The starting design is a 70-residue minibinder that lays its second and third helices against its target, a GST N-terminal domain-containing protein.

Starting design: HPSPWEMDDEGRRLTKELFDLVDNGDVDDDVFFDSIDKLIDYAEKHGNLLALRLAIEAGIEFILKVISGQ

Target: MIVKALRVGLGQLIIFIDFITRPGKKQRPTEAQAQVEQAARSLTLYQFHACPFCVKTRRTLRRLNVPVALRDAKNNEQDRQALLEQGGRIKVPCLRIEENGETTWMYESKVIIDYLDKRFSAA

Folding the sequences together gives this model.
Amino acid sequence: MIVKALRVGLGQLIIFIDFITRPGKKQRPTEAQAQVEQAARSLTLYQFHACPFCVKTRRTLRRLNVPVALRDAKNNEQDRQALLEQGGRIKVPCLRIEENGETTWMYESKVIIDYLDKRFSAA
Amino acid sequence: HPSPWEMDDEGRRLTKELFDLVDNGDVDDDVFFDSIDKLIDYAEKHGNLLALRLAIEAGIEFILKVISGQ
Repeated sequence: MIVKALRVGLGQLIIFIDFITRPGKKQRPTEAQAQVEQAARSLTLYQFHACPFCVKTRRTLRRLNVPVALRDAKNNEQDRQALLEQGGRIKVPCLRIEENGETTWMYESKVIIDYLDKRFSAA
Repeated sequence: HPSPWEMDDEGRRLTKELFDLVDNGDVDDDVFFDSIDKLIDYAEKHGNLLALRLAIEAGIEFILKVISGQ
């Protein structure tokens, strides 16, 4: 009972703090941003809304201005099953990368954030 | 029987484990929340208000570290 209430309260707190401290979006020339948006169509982030490292990953996507599709692996059974069966385990955040006919399931927020920074910081 | 503001060896161990995780910036959310859940369960079992306070403080500190990018 108290465990669930505290977990819910911390989840609300991180969402609130994230909202009021949102990072500014990277601005690019129109053509460069269009290329980023096209690349982002190959990316999907499986996440929980209130998970701290999912929040950190979403903050990185906002900062880099990379509009990646989000899947709710906590409340959506189909998304949770895809994460387990295709990715290998129910752990978030997880970035699904579908490029060149191949699908990669990248786990661990630090790995995901490093990948996003390397790919999109100079773009 | 400890008061609600004192902890036995189990409570102190759980508290140390939890704050060690907060200090380590490379900890998965589930590992952290498993540790915080243990301290909260201890607090409920023993009616321990200090353990509950410390669990809340650890949760807040963890959130602030994650948001700050550390």

The binder's nonpolar side chains cover the target's N-terminal helix, from I2 to I17, and a patch at target P52 and F53. Its aspartates pair with target R7, K91 and K110. Every structure and outcome described here is a computational prediction, and none has been measured.

Replacements are always in the binder. Each mutant is made from the running best, initially the starting design, and compared with it.

Problem: Binder D29 touches target C51, P52 and F53 and hydrogen-bonds to the F53 backbone, while binder F33 rests against target R7 and P52. What does D29A+F33Y do?

Solution: The pair is predicted to be damaging. The mutant cannot be placed reliably on the target, and this result does not separate the two replacements.

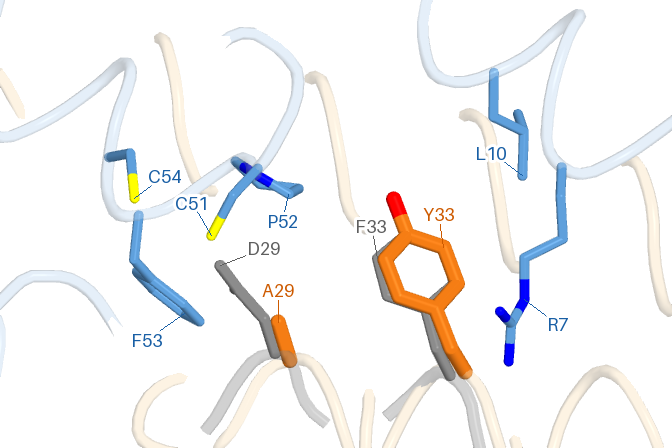
D29A+F33Y beside target R7, P52 and F53, with old side chains gray, new ones orange and target residues blue. Here and below, any dashes link polar atoms that lie close in one sampled model; the text follows the consensus of the predictions, so the two can differ.

Problem: How does D29P fare, putting proline where aspartate bonds to the backbone of target F53?

Solution: It is a predicted loss, with no dependable binding arrangement. Proline's side chain cannot hydrogen-bond, which may be the cause.

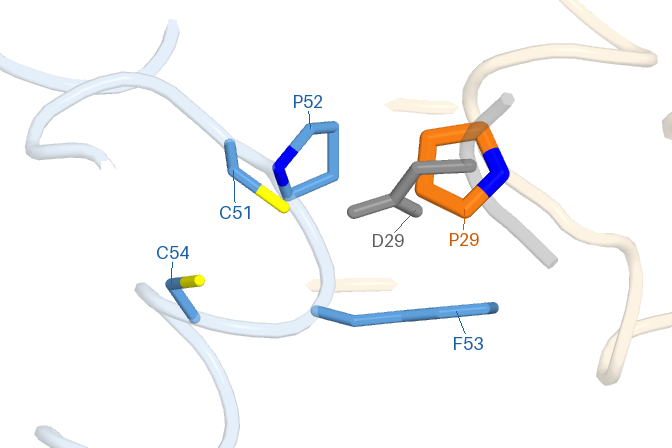
D29P with target C51, P52, F53 and C54.

Problem: Binder I67 touches target I14, I17 and R59. What if it changes along with the aspartate at target F53, in D29A+I67L?

Solution: The modelled interface deteriorates. The new contacts are uncertain, and leucine's effect cannot be told apart from the removal of aspartate.

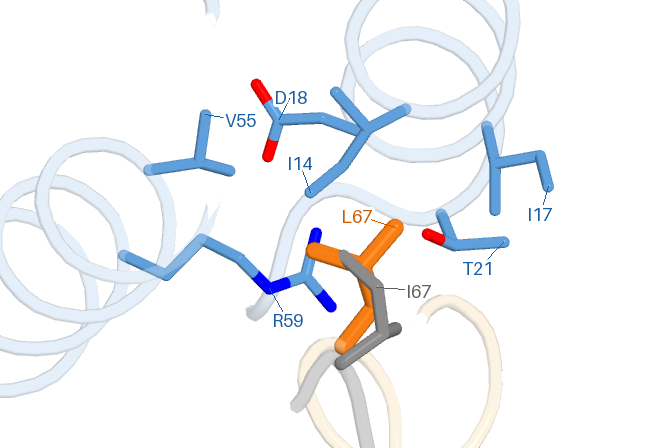
I67L among target I14, I17 and R59.

Problem: Binder D26 forms a salt bridge with target K110, binder I67 meets target I14, I17 and R59, and binder Q70 has a backbone hydrogen bond to target K56. What follows from D26Y+I67V+Q70D?

Solution: The combination is predicted to be harmful and leaves the binder's position unclear. Removing a charge partner and shortening a nonpolar side chain could both contribute.

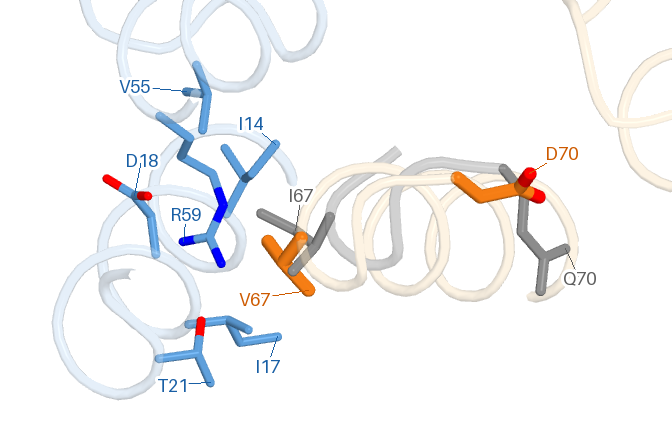
I67V+Q70D near target I14, I17, D18 and R59.

Problem: What does D29A do by itself, at the contact with target C51, P52 and F53?

Solution: Alanine alone is predicted to be damaging. No reliable placement emerges, as with proline, suggesting that the aspartate's hydrogen bond helps locate the binder.

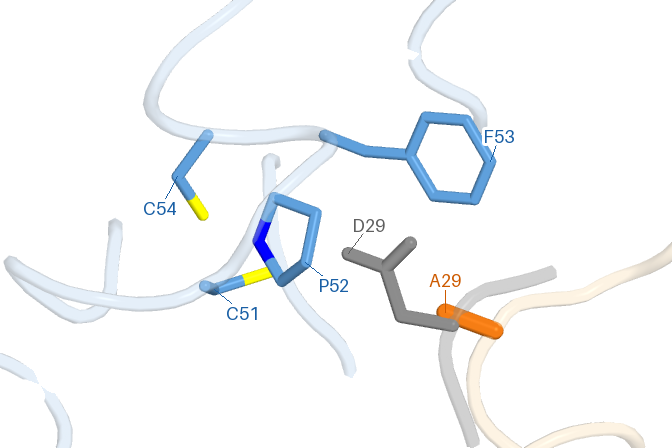
D29A beside target C51, P52 and F53.

Problem: Binder F33 lies against target R7 and P52, and binder D37 touches target V3 and pairs with R7. How does F33R+D37E compare?

Solution: This is a predicted loss, with unresolved contacts. Arginine may be repelled by target R7, and the longer glutamate may fit the salt bridge less well.

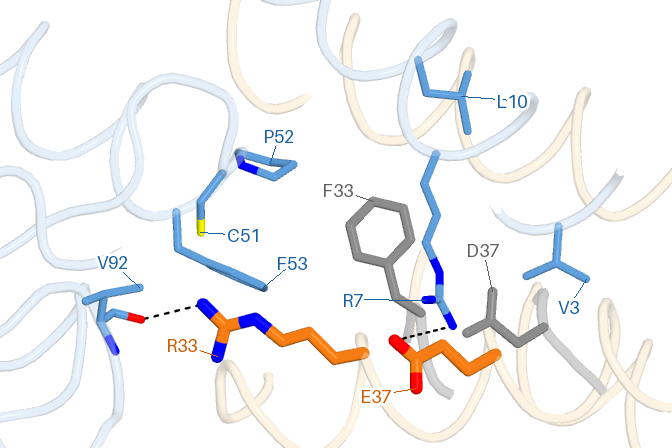
F33R+D37E with target V3, R7 and P52.

Problem: Binder D28 pairs with target K91 near the like-charged target E108. Binder D41 grazes target V3, and binder E44 touches target I2 and hydrogen-bonds to its backbone. What comes of D28F+D41E+E44K?

Solution: The set is predicted to be harmful, and the binder has no clear seat. Disturbing the polar contacts at 28 or 44 is a possible cause.

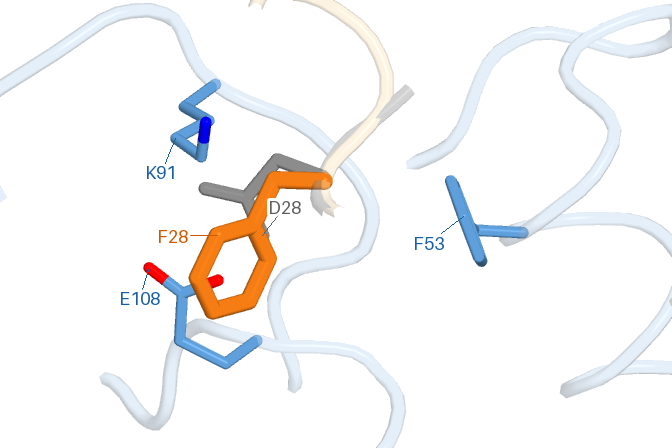
D28F near target F53, K91 and E108.

Problem: Binder D29 and F33 both touch target P52, while binder I67 meets target I14, I17 and R59. What is the effect of D29F+F33E+I67W?

Solution: The predicted loss is large. No trustworthy arrangement remains to inspect, but two bulky rings and a charge in place of a nonpolar contact could disturb both helices' fit.

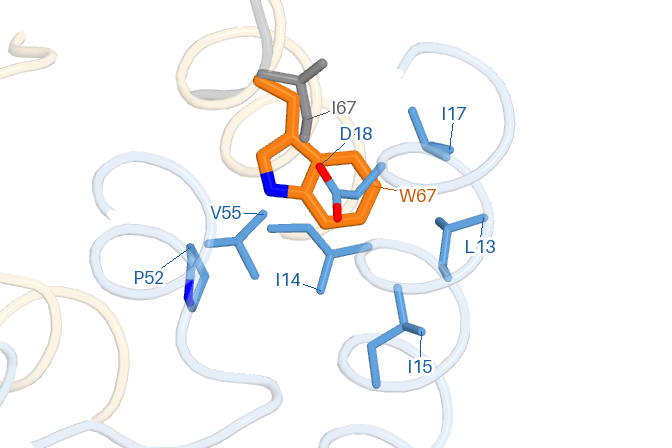
I67W, laid onto the earlier design's pose, with target I14, I17 and D18.

Problem: Binder V27 only brushes target F53, and binder I56 scarcely reaches target L6. Does V27I+I56M change anything?

Solution: The pair is predicted to be tolerated, with no real change, so the starting design remains the running best. M56 settles against target L6, I27 stays marginal, and binder D26 loses its salt bridge to target K110. These effects may cancel.

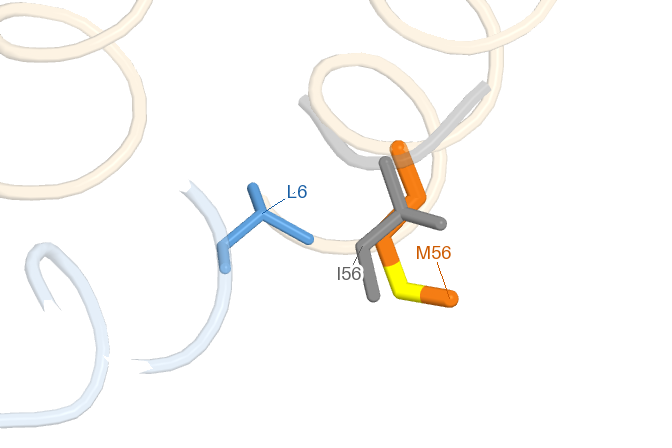
I56M beside target L6.

Problem: Binder D26 pairs with target K110, and binder I63 nestles among target L10, L13 and I14. What about D26L+I63T?

Solution: The modelled interface deteriorates, and the binder's placement becomes doubtful. Small, polar threonine probably suits that greasy patch poorly, though the missing charge at 26 may also matter.

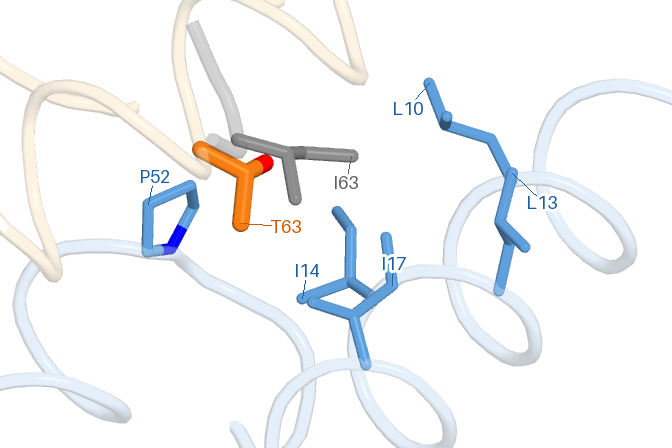
I63T among target L10, L13 and I14.

Problem: Binder V66 contacts target P52, F53 and K56. What happens with V66A?

Solution: Trimming it is predicted to be damaging. The new contacts cannot be read with confidence, but valine's two extra carbons likely supply useful packing.

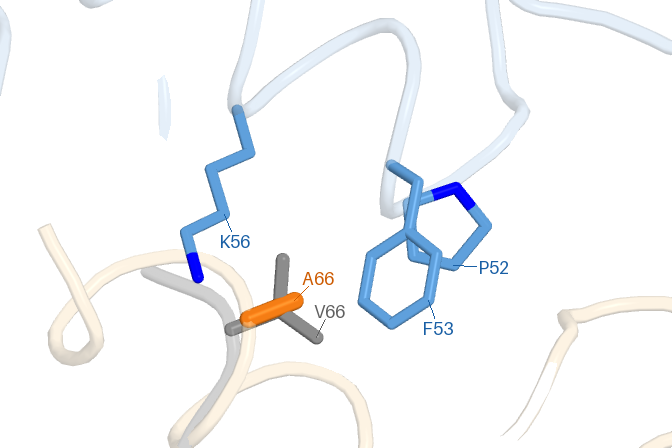
V66A with target P52, F53 and K56.

Problem: Binder I40 touches target I2, V3 and L6, while binder D41 skims V3. How does I40V+D41K fare?

Solution: It is predicted to be advantageous and becomes the running best. V40 keeps target I2 and V3 but gives up L6, and K41 still hardly reaches V3. These contacts do not explain the gain, and neither replacement can be credited alone.

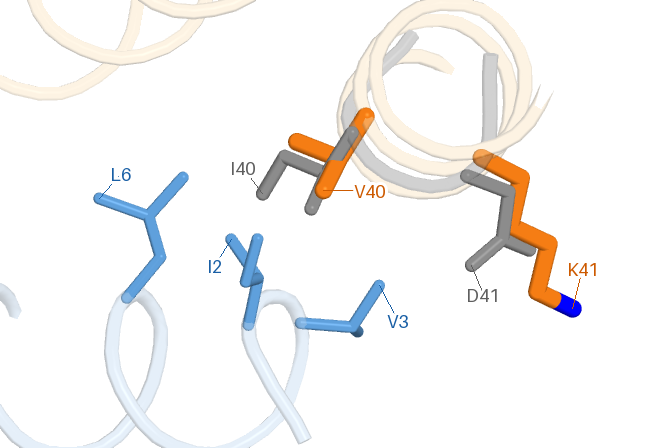
I40V+D41K beside target I2, V3 and L6.

Problem: In this background, binder D29 still touches target C51, P52 and F53 and bonds to the F53 backbone. What does D29P do here?

Solution: It is predicted to be harmful. P29 touches only target F53, without the hydrogen bond, and binder F62 and V66 both lose that ring. The aspartate seems to support neighbouring contacts as well as its own.

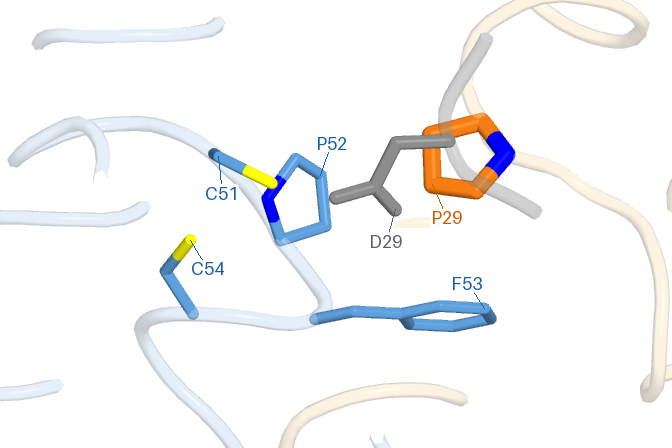
D29P against target C51, P52 and F53.

Problem: Binder D37 meets target V3 and forms a salt bridge with target R7. What results from D37G?

Solution: The result is a predicted loss. Glycine has no salt bridge and little contact with V3, and binder D29 slips from target C51. The missing charge pair is a likely cause, and glycine may also loosen the helix.

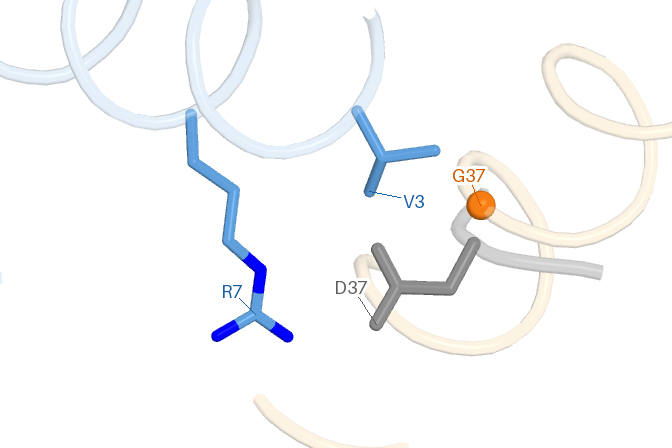
D37G with target V3 and R7.

Problem: Binder I36 rests on target L6. What does I36F bring?

Solution: The modelled interface improves greatly, and F36 is carried forward. Its ring reaches target L6, R7 and L10, and binder V40 and I56 now meet L6 too. Fuller coverage of this helix apparently outweighs the loss of binder E44's hydrogen bond to target I2, binder I63's contact with target L13, and binder I67's with target D18.

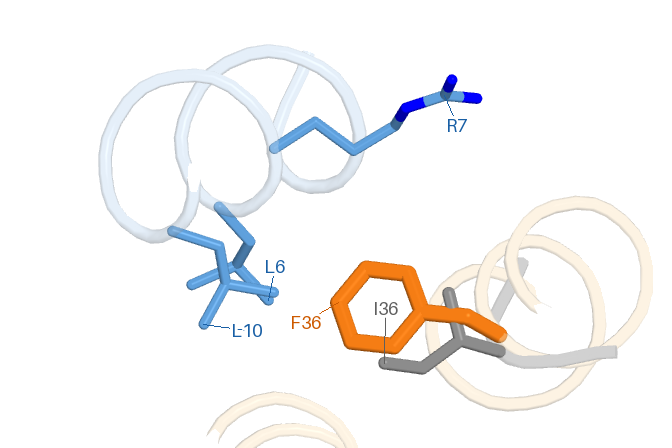
I36F beside target L6, R7 and L10.

Problem: Binder D29 now touches target P52 and F53, keeping its hydrogen bond, and binder I67 touches target I14 and I17. How does D29P+I67V compare?

Solution: The pair is predicted to be damaging. P29 keeps both neighbours but lacks the bond, and V67 holds only I17. Although binder I63 regains target L13, binder F33 loses target P52, and binder F62 and V66 lose target F53. That last change echoes D29P alone, so proline probably contributes.

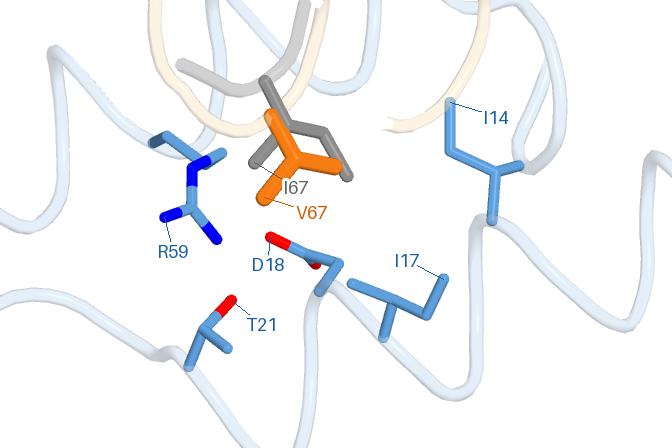
I67V near target I14 and I17.

Problem: With binder D29 bonded to target F53, and binder F33 against target R7 and P52, what follows from D29P+F33Y?

Solution: The modelled interface deteriorates. Both new residues keep their predecessors' packing partners, and binder I63 and I67 add contacts. However, the bond to target F53 disappears and binder F62 and V66 leave that ring, again pointing to proline. Tyrosine's own effect is unknown.

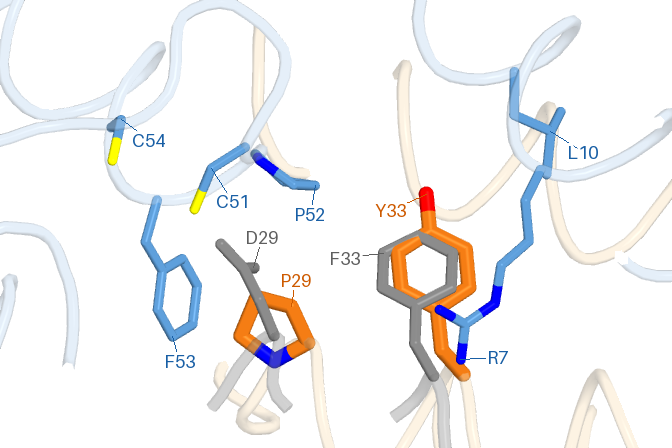
D29P+F33Y with target R7, P52 and F53.

Problem: Binder S35 and L54 have no lasting target contact, while binder D29 sits at target P52 and F53. What does D29A+S35A+L54I do?

Solution: It is predicted to be harmful. A29 touches only target F53 and lacks the hydrogen bond, while binder I67 gains target R59. The missing bond is the likeliest reason, given the earlier result for D29A alone.

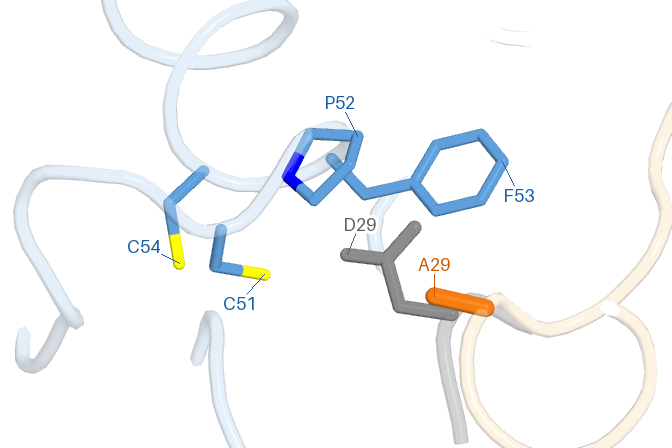
D29A near target P52 and F53.

Problem: Binder H1 makes no consistent target contact, binder V27 grazes target F53, and binder G69 just reaches target K56. What comes of H1N+V27E+G69N?

Solution: The set is predicted to be helpful and is kept. E27 lies against target F53 and K110, forms a salt bridge with target K56, and hydrogen-bonds to target S109 and the K110 backbone. Neither asparagine adds contacts. Elsewhere, binder D30 pairs with target K91, and binder I63 and I67 regain target L13 and D18, respectively. Glutamate plausibly drives the gain by reaching polar partners that valine cannot use, though no mutant isolates it.

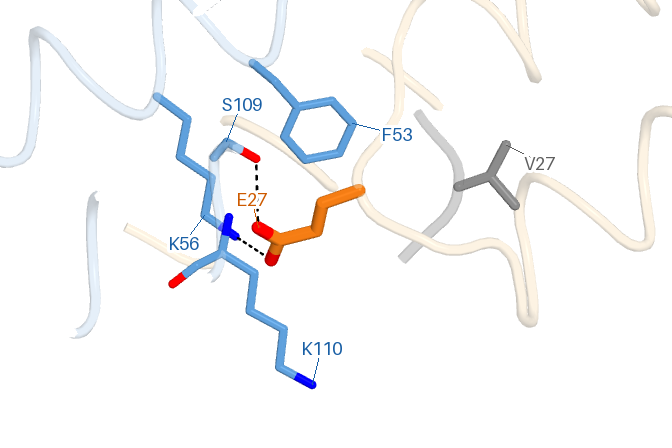
V27E among target F53, K56, S109 and K110.

The best design overall carries H1N+V27E+I36F+I40V+D41K+G69N, a large predicted gain over the start, and its interface is modelled with confidence.

Final design: NPSPWEMDDEGRRLTKELFDLVDNGDEDDDVFFDSFDKLVKYAEKHGNLLALRLAIEAGIEFILKVISNQ

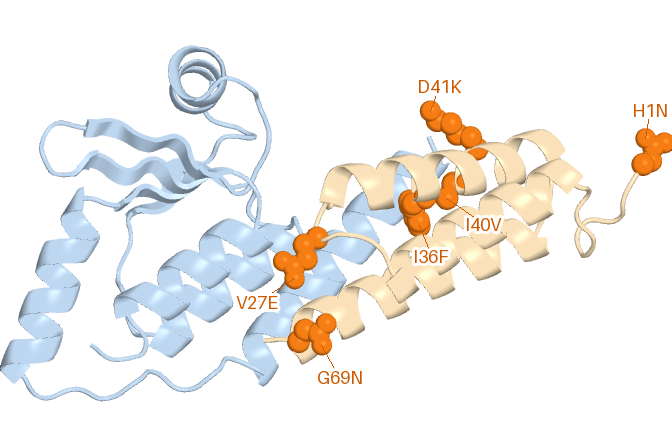
The whole final complex, with the target pale blue, the binder pale orange and side chains that differ from the start as orange spheres.

Against this target, the predictions favor broad nonpolar coverage bordered by well-placed acids. Along the target's N-terminal helix, the clearest preference is for phenylalanine at binder position 36, over target L6 and L10. Binder V40, I63 and I67 extend that coverage, though their individual shares are untested. Binder F33, F62 and V66 surround the target's P52 and F53 patch, where valine at 66 is preferred to alanine.

Among the binder's acids, the predictions favor aspartate at 29 for the backbone of target F53 and aspartate at 37 for target R7. Glutamate at 27 probably helps by engaging target K56, S109 and K110, while binder D28 and D30 pair with target K91. The replacements to avoid are alanine or proline at 29, glycine at 37 and alanine at 66. Charge at 33, a polar residue at 63 and great bulk at 67 also look unfavorable, although those predictions come only from combined replacements.